# Design review: a nanobody against a Stenotrophomonas maltophilia cytosolic protein

This site asks a binder to cover hydrophobic and aromatic side chains on a set of strands while accommodating the acidic, proline-containing loops around them. Burying the first is generally favorable, but covering the second displaces water from charges and backbone groups that then need new partners. The target is a cytosolic protein from Stenotrophomonas maltophilia, possibly a single domain of it, and the binder is a 119-residue nanobody.

Target sequence: MYPPGENGIDGVYSHPDPPPDYVITEAKYNTGRLGGPYRDGTRQMDSEWINERLDSKVGVVEARRMRDAMNQGRVESILIRVAEDGTTQSYKLGMDGRVIGPSSF

Starting nanobody: QVQLQESGGGLVQAGGSLRLSCAASGSTSNIFIYGWYRQAPGKLRELVAAIADGGSTHYADSVKGRFTISRDNAKNTVYLQMNSLKAEDTAVYYCNALTLAGRRLSQYWGQGTQVTVSS

Folding the sequences together gives this model.
């Protein structure tokens, strides 16, 4: 269980046509921002923040597979920004949790 | 494919409460966000509330403190509890599901349920 004001992983999805093996998603609305940096030095959706939350999100067995995929660069982290009217824009996140470019979603 | 069916709308006096339900069927394991939107006649559709698969929630400023979104994963159902209703809450309320399958992000909309708040 995470402290108040700290979120878990929004979504984890197996990709049916690898690579990537998995897609990890976070949604933000309008101008909302990813959290962090936190006291432990992590930012929301960076690789360490994700790794700390995998067991609780997907269970130990799947978390092991996802960690292996992360180490091989076969996990894609995506920020999905939802506008007021419901339209979406997707962005790729780097290992440090920062936006590195648009996503082709 | 996902199908969404809203229920629970109706006529209510200002200050009253309603609870909307949205039952999802089909490929529901691909849904990562449920949302409630509303549209009054002659106005643009606007986001009311959303809930992510991880449980995080978002609310429009106009409804914060009055509306609560929640979900029951066993029933594939999302709810909108609407308290302290005002005339400006009168609208058709739509359930929305955002899905991710492969690299394709898709949206599905319900048919809507009318909420009418009388003074």
């Amino acid at each position: 269980m995470y402290p108040p004001g700290e979120n878990g992983i929004d979504g984890v999805y197996s990709h049916p046509d690898p690579p990537p093996d998995y897609v990890i998603t976070e949604a933000k609305y309008n101008t909302g921002r990813l959290g962090g940096p936190y006291r432990d030095g992590t930012r929301q959706m960076d690789s360490e923040w994700i790794n700390e939350r995998l067991d609780s999100k997907v269970g130990v067995v799947e978390a092991r597979r996802m960690r292996d995929a992360m180490n091989q660069g076969r996990v894609e982290s995506i920020l999905i920004r939802v506008a007021e009217d419901g339209t979406t824009q997707s962005y790729k996140l780097g290992m440090d949790g920062r936006v590195i470019g648009p996503s082709s979603f | 494919q996902v199908q969404l069916q809203e229920s629970g709308g109706g006529l209510v006096q200002a200050g009253g409460s309603l609870r909307l339900s949205c039952a999802a069927s089909g490929s529901t394991s691909n849904i990562f966000i449920y949302g409630w939107y509303r549209q009054a006649p002659g106005k643009l559709r606007e986001l009311v509330a959303a809930i992510a698969d991880g449980g995080s929630t978002h609310y429009a400023d106009s409804v914060k403190g009055r509306f609560t979104i929640s979900r029951d994963n066993a029933k594939n159902t999302v709810y909108l509890q609407m308290n302290s209703l005002k005339a400006e809450d009168t609208a058709v309320y739509y359930c929305n599901a955002l899905t991710l399958a492969g690299r394709r992000l898709s949206q599905y909309w319900g048919q809507g349920t009318q909420v009418t708040v009388s003074s």

All structures are modelled, and each effect described comes from a computed assessment of the interface, not from an experiment. Numbering is sequential along each chain and follows no antibody scheme. Each variant is compared with its parent, the best design up to that point.

At the start, the nanobody's framework meets target residues Glu84 to Gly86, and CDR2 lies against the target's Asp10 and Tyr29. CDR1 and CDR3 cover the strands around target Tyr13 and Ile80, with CDR3 extending to target His15 and Phe105.

## CDR3 beside the His15 loop and Ile80

With Gly102Val, the nanobody is predicted to bind more tightly. The CDR3 glycine only grazes target His15, Pro16 and Phe105, whereas valine rests against Pro16 and makes a backbone hydrogen bond to His15. Binder Leu100 also gains a backbone bond to target Tyr13 and binder Trp109 reaches target Gly86, although binder Arg103 loses its packing with His15 and Phe105. A branched side chain probably both covers the proline ring and restrains a flexible loop. This variant becomes the parent.

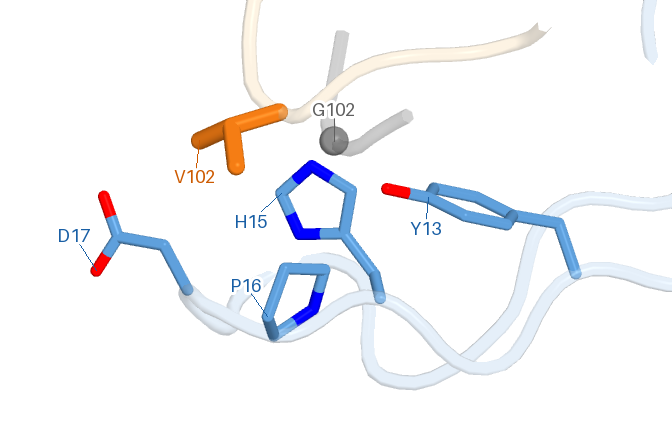
Gly102Val beside target Tyr13, His15, Pro16 and Asp17, with the old residue in gray, the new side chain in orange and the target's residues in blue. Only one of the repeated predictions is pictured each time, with dashes for its possible hydrogen bonds; the discussion ignores those that don't recur across predictions.

Leu105Ala weakens predicted binding. The binder's leucine lies against target Ile80, while alanine merely brushes the target's Phe105. Binder Phe32 picks up contacts, but Leu100 loses target Val23 and Trp109 loses target Gly86. A methyl group seems too small to cover this hydrophobic patch, and the leucine stays.

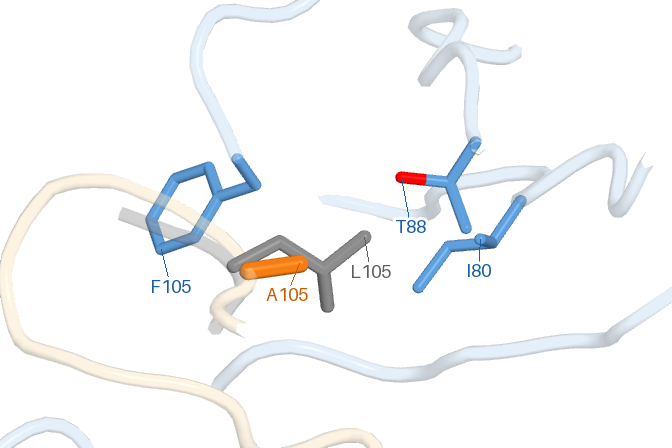
Leu105Ala with target Ile80, Thr88 and Phe105.

Arg104Lys leaves predicted binding about the same. Both side chains have only glancing contact with target Phe105, and both are positive, so nothing here appears to require arginine's guanidinium group. The parent is unchanged.

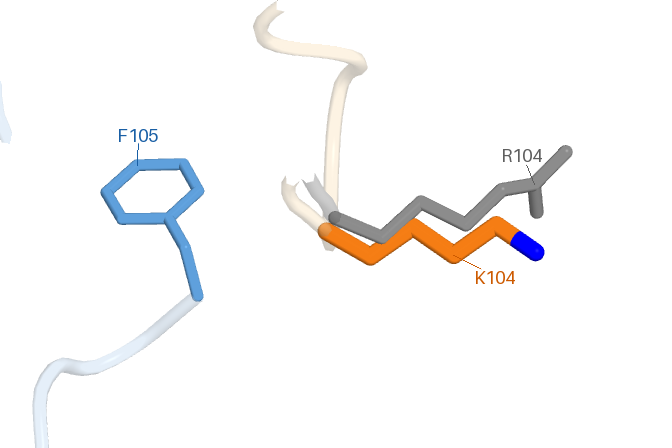
Arg104Lys near target Phe105.

The Arg103Ile variant is predicted to bind more weakly and is set aside. In the parent, this arginine forms a salt bridge with target Asp17. Isoleucine cannot replace that pairing and sits only loosely by target His15, Ser104 and Phe105. The backbone bonds from binder Leu100 and Val102 disappear too, as does the Trp109 contact, suggesting that the charge pair helps hold CDR3 against the target loop.

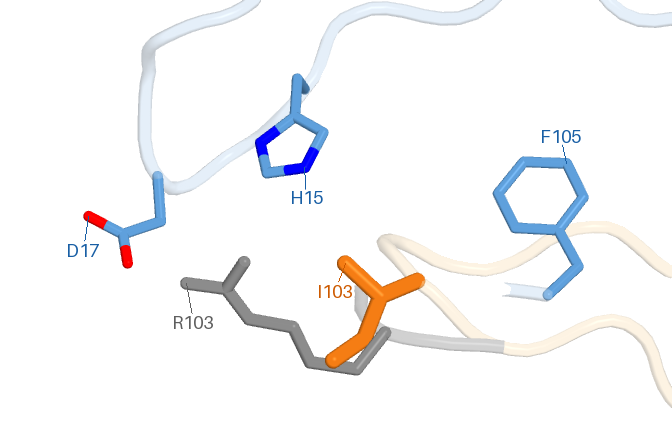
Arg103Ile with target His15, Asp17 and Phe105.

## CDR2 and CDR1 near Asp10 and Tyr29

Ser56Asn makes no appreciable difference to predicted binding. In CDR2, serine donates a hydrogen bond to target Asp10, and asparagine does the same. Binder Leu100 loses its backbone bond to target Tyr13 without evident cost. Serine is retained.

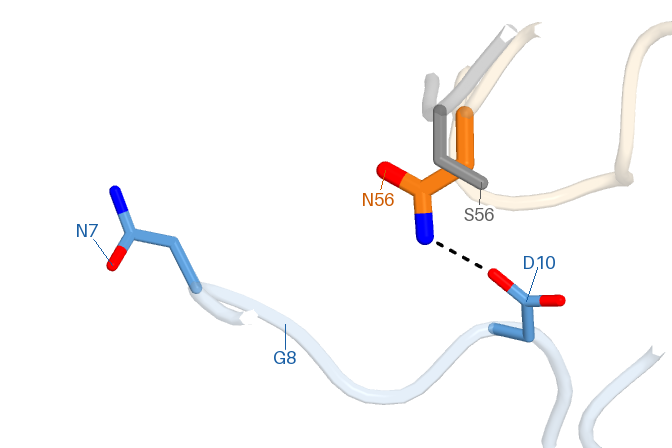
Ser56Asn beside target Asn7, Gly8 and Asp10.

For Ile33Val in CDR1, the prediction is also level with the parent. Either residue makes only light contact with target Ala27 and Tyr29, so the deleted methyl group probably buries little. A new contact between binder Leu105 and target Thr88 brings no clear benefit, and the mutation is not kept.

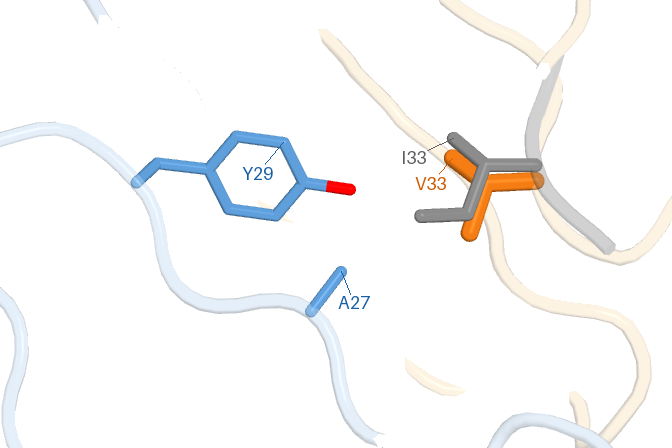
Ile33Val facing target Ala27 and Tyr29.

## Contacts around the rim and over the strands

Val102Ile is predicted to bind about as tightly as the parent. Isoleucine preserves the backbone bond to target His15 and the packing against Pro16, and extends to Asp17. Extra hydrocarbon next to an acidic residue may offer little once the proline is covered. Valine remains.

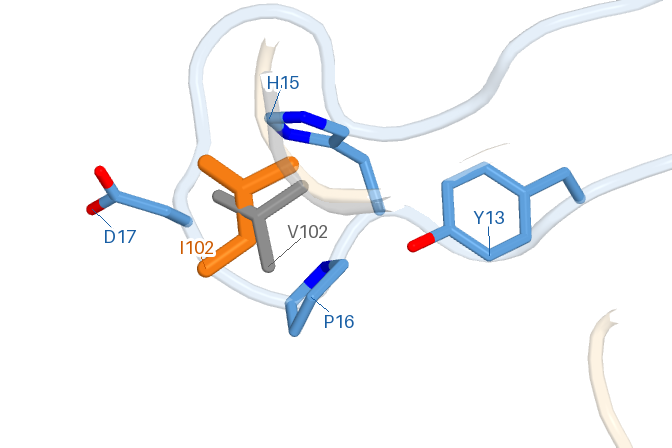
Val102Ile with target Tyr13, His15, Pro16 and Asp17.

Leu105Phe produces no real shift in predicted binding. Where leucine contacts target Ile80, the ring spreads over target Thr25, Ile78, Ile80, Ser90 and Phe105. Meanwhile, the Leu100 backbone bond and the Trp109 contact are lost, which may offset the wider coverage. Taken with the alanine variant, this suggests that the position needs hydrophobic bulk but that leucine supplies enough, and it stays.

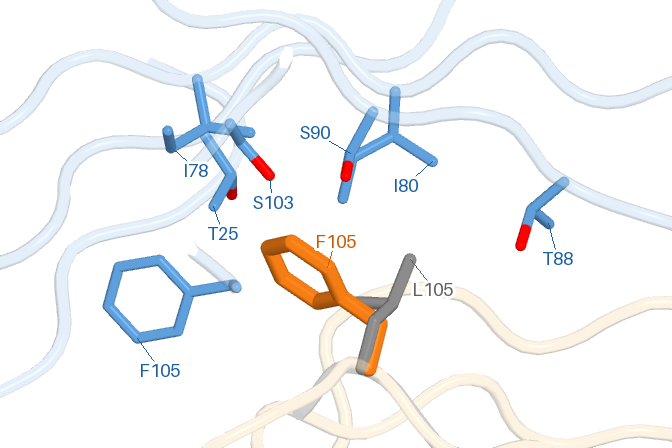
Leu105Phe among target Thr25, Ile78, Ile80, Thr88, Ser90 and Phe105.

Predicted binding holds steady with Ser56Gly. Glycine gives up the hydrogen bond to target Asp10 and has no consistent target contact. Since serine, asparagine and glycine fare alike, that bond appears dispensable, perhaps because water serves the aspartate equally well. The parent keeps serine.

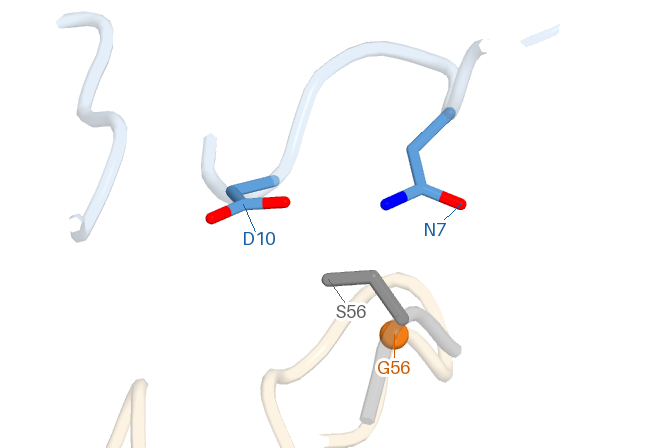
Ser56Gly near target Asn7 and Asp10.

Gln107Asn is likewise neutral in the prediction. Both amides, near the end of CDR3, hydrogen-bond to the backbone of target Gly86, so the contact tolerates a side chain shorter by one carbon. Glutamine is retained.

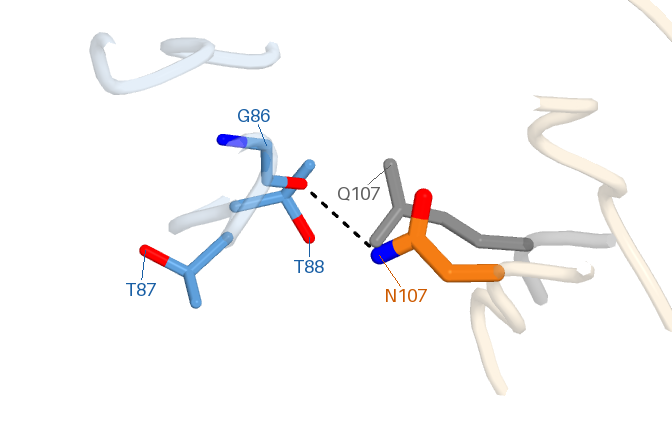
Gln107Asn beside target Gly86, Thr87 and Thr88.

## CDR3 at the Tyr13 patch and along the loop

Leu100Met has little effect on predicted binding and is not adopted. Methionine touches the same target residues as leucine, namely Tyr13, Val23 and Phe105, though the backbone bond to Tyr13 is absent. A flexible hydrophobic chain of similar size seems an even exchange.

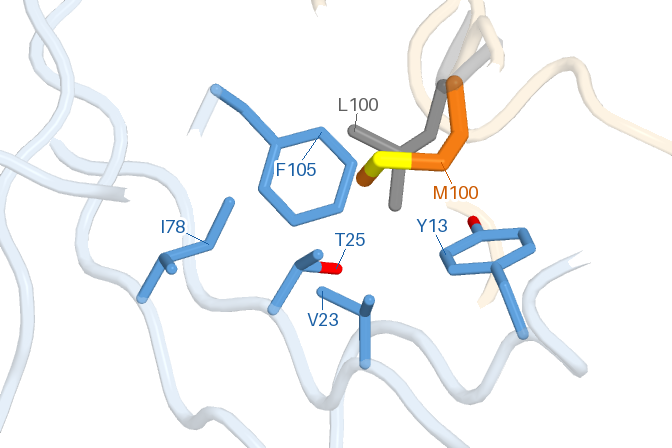
Leu100Met with target Tyr13, Val23, Thr25, Ile78 and Phe105.

Leu100Tyr is predicted to bind more weakly. Tyrosine keeps leucine's packing partners and adds a hydrogen bond to target His15, while binder Leu105 reaches target Thr88. However, the backbone bonds from position 100 to Tyr13 and from Val102 to His15 both go. The large, rigid ring may disturb how the loop sits, and the parent stands.

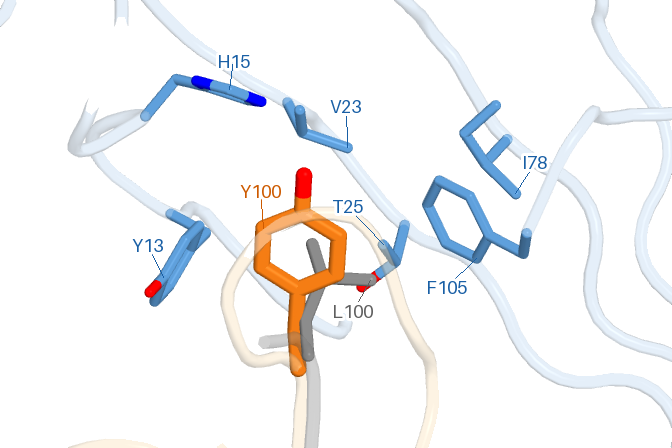
Leu100Tyr with target Tyr13, His15, Val23, Thr25, Ile78 and Phe105.

Tighter binding is predicted for Leu100Val. Valine contacts target Tyr13 and Thr25, giving up leucine's contacts with Val23 and Phe105 and its backbone bond. Val102 also loses its bond to target His15, and Trp109 leaves Gly86, but binder Phe32 in CDR1 gains target Asp10, Glu26 and Ala27.

The smaller residue may let the neighboring loops settle more closely. That is uncertain, since the same Phe32 contacts appear in Leu105Ala, where predicted binding falls. The lost backbone bonds also show that their loss alone cannot account for the tyrosine result. The new parent is Gly102Val + Leu100Val.

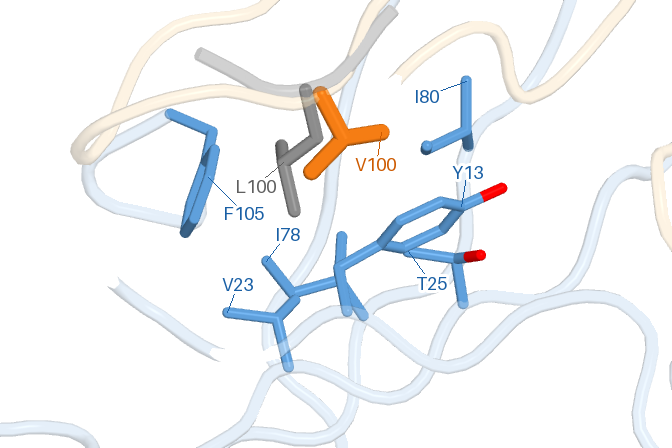
Leu100Val with target Tyr13, Val23, Thr25, Ile78, Ile80 and Phe105.

Ala101Gly strengthens predicted binding. The position itself hardly engages the target: alanine skims target Phe105, and glycine skims His15 and Phe105. The changes lie in its neighbors. Binder Val102 now reaches target Asp17, and Arg103 lies against His15 and hydrogen-bonds to the Asp17 backbone, while Val100 loses target Thr25. Glycine permits backbone angles that are unfavorable for alanine, which plausibly lets CDR3 follow the target loop more closely. The mutation is carried forward.

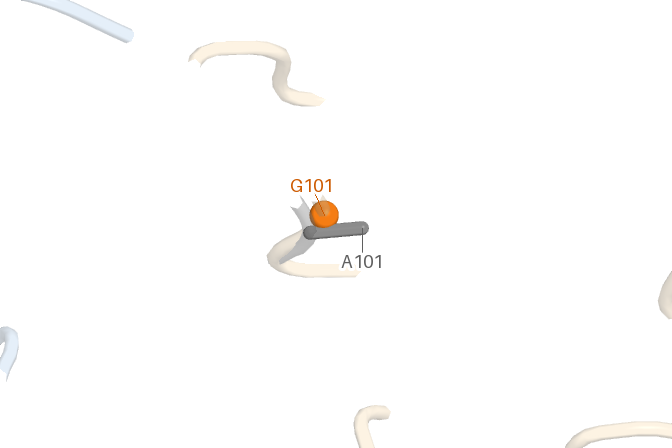
Ala101Gly, with no target residue near enough to be drawn.

With Arg104Asp, predicted binding is weaker. Aspartate, like arginine, makes only marginal contact with target Phe105. Binder Val102 regains its backbone bond to target His15 but loses Asp17, and Arg103 loses both its backbone bond and its packing with His15. Since lysine is tolerated in an earlier parent, charge is a reasonable explanation: an acid may be unwelcome near this acidic target loop, although no direct repulsion is seen. Arginine stays.

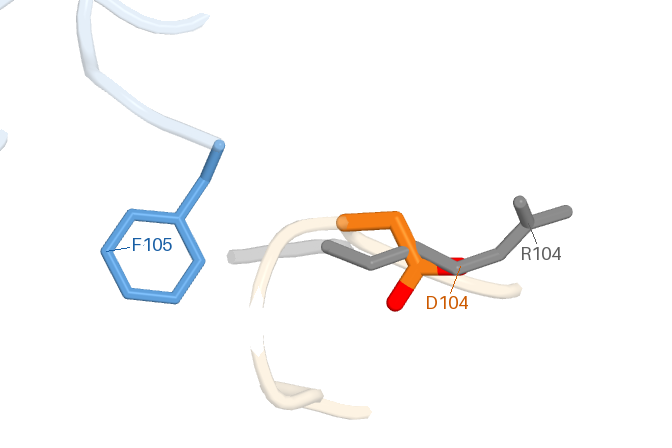
Arg104Asp near target Phe105.

Val100Tyr is predicted to bind far more weakly. In this parent, valine lies against target Tyr13, Val23 and Phe105, and tyrosine keeps these and adds His15. Binder Asp53 gains a salt bridge to target Lys57, but binder Phe32 loses target Asp10, Gly11 and Glu26. Tyrosine thus fares poorly here in two different parents, consistent with a ring too bulky for CDR3 and CDR1 to seat well together. Valine is retained.

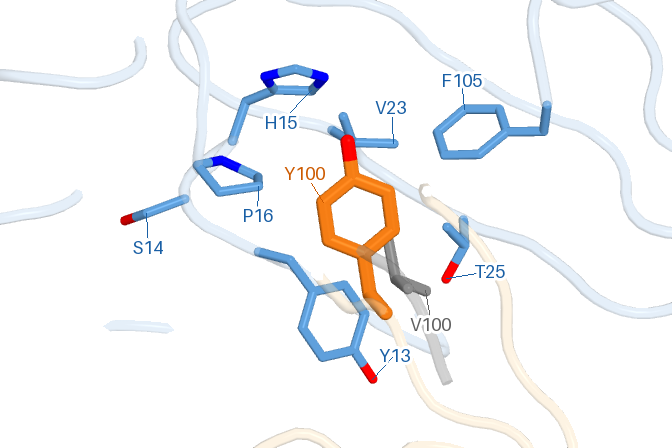
Val100Tyr with target Tyr13, Ser14, His15, Pro16, Val23, Thr25 and Phe105.

## The assembled interface

The best design is Leu100Val + Ala101Gly + Gly102Val. It is predicted to bind far more tightly than the starting nanobody, and its interface is modelled with confidence.

Final nanobody: QVQLQESGGGLVQAGGSLRLSCAASGSTSNIFIYGWYRQAPGKLRELVAAIADGGSTHYADSVKGRFTISRDNAKNTVYLQMNSLKAEDTAVYYCNALTVGVRRLSQYWGQGTQVTVSS

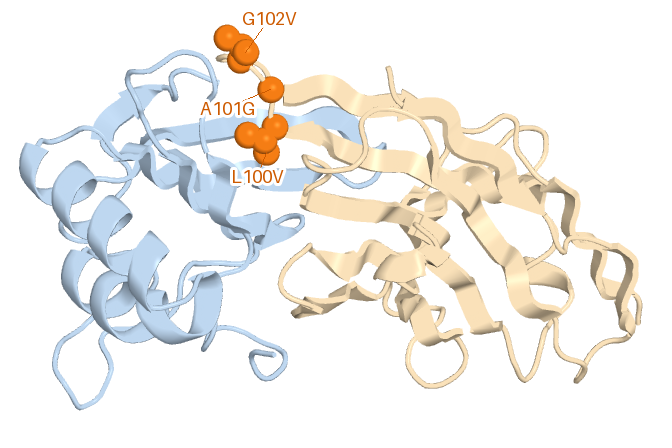
The final complex, with the target in pale blue, the binder in pale orange and side chains that differ from the start as orange spheres.

## What this target wants

The predictions favor a CDR3 that fits closely over the target's Tyr13 patch and along His15 to Asp17. That means a compact hydrophobic residue at binder position 100, with valine the best of those tried, glycine at 101, and valine or isoleucine at 102 to cover target Pro16. They favor arginine at 103 to pair with target Asp17, a positive residue at 104, and leucine or phenylalanine at 105 over target Ile80.

Other modelled contacts are never mutated, so their importance is inferred from structure alone. Binder Phe32 spreads across the strands, Leu47, Ala50 and His58 meet target Tyr29, and binder Gly54 and Leu47 pair backbone to backbone with target Asp10 and Glu84, respectively. Binder positions 33, 56 and 107 tolerate the modest changes tried.

The predictions argue against tyrosine at 100, isoleucine in place of the charge at 103, an acid at 104 and alanine at 105. Across these variants, they favor a well-seated loop over added side-chain bulk.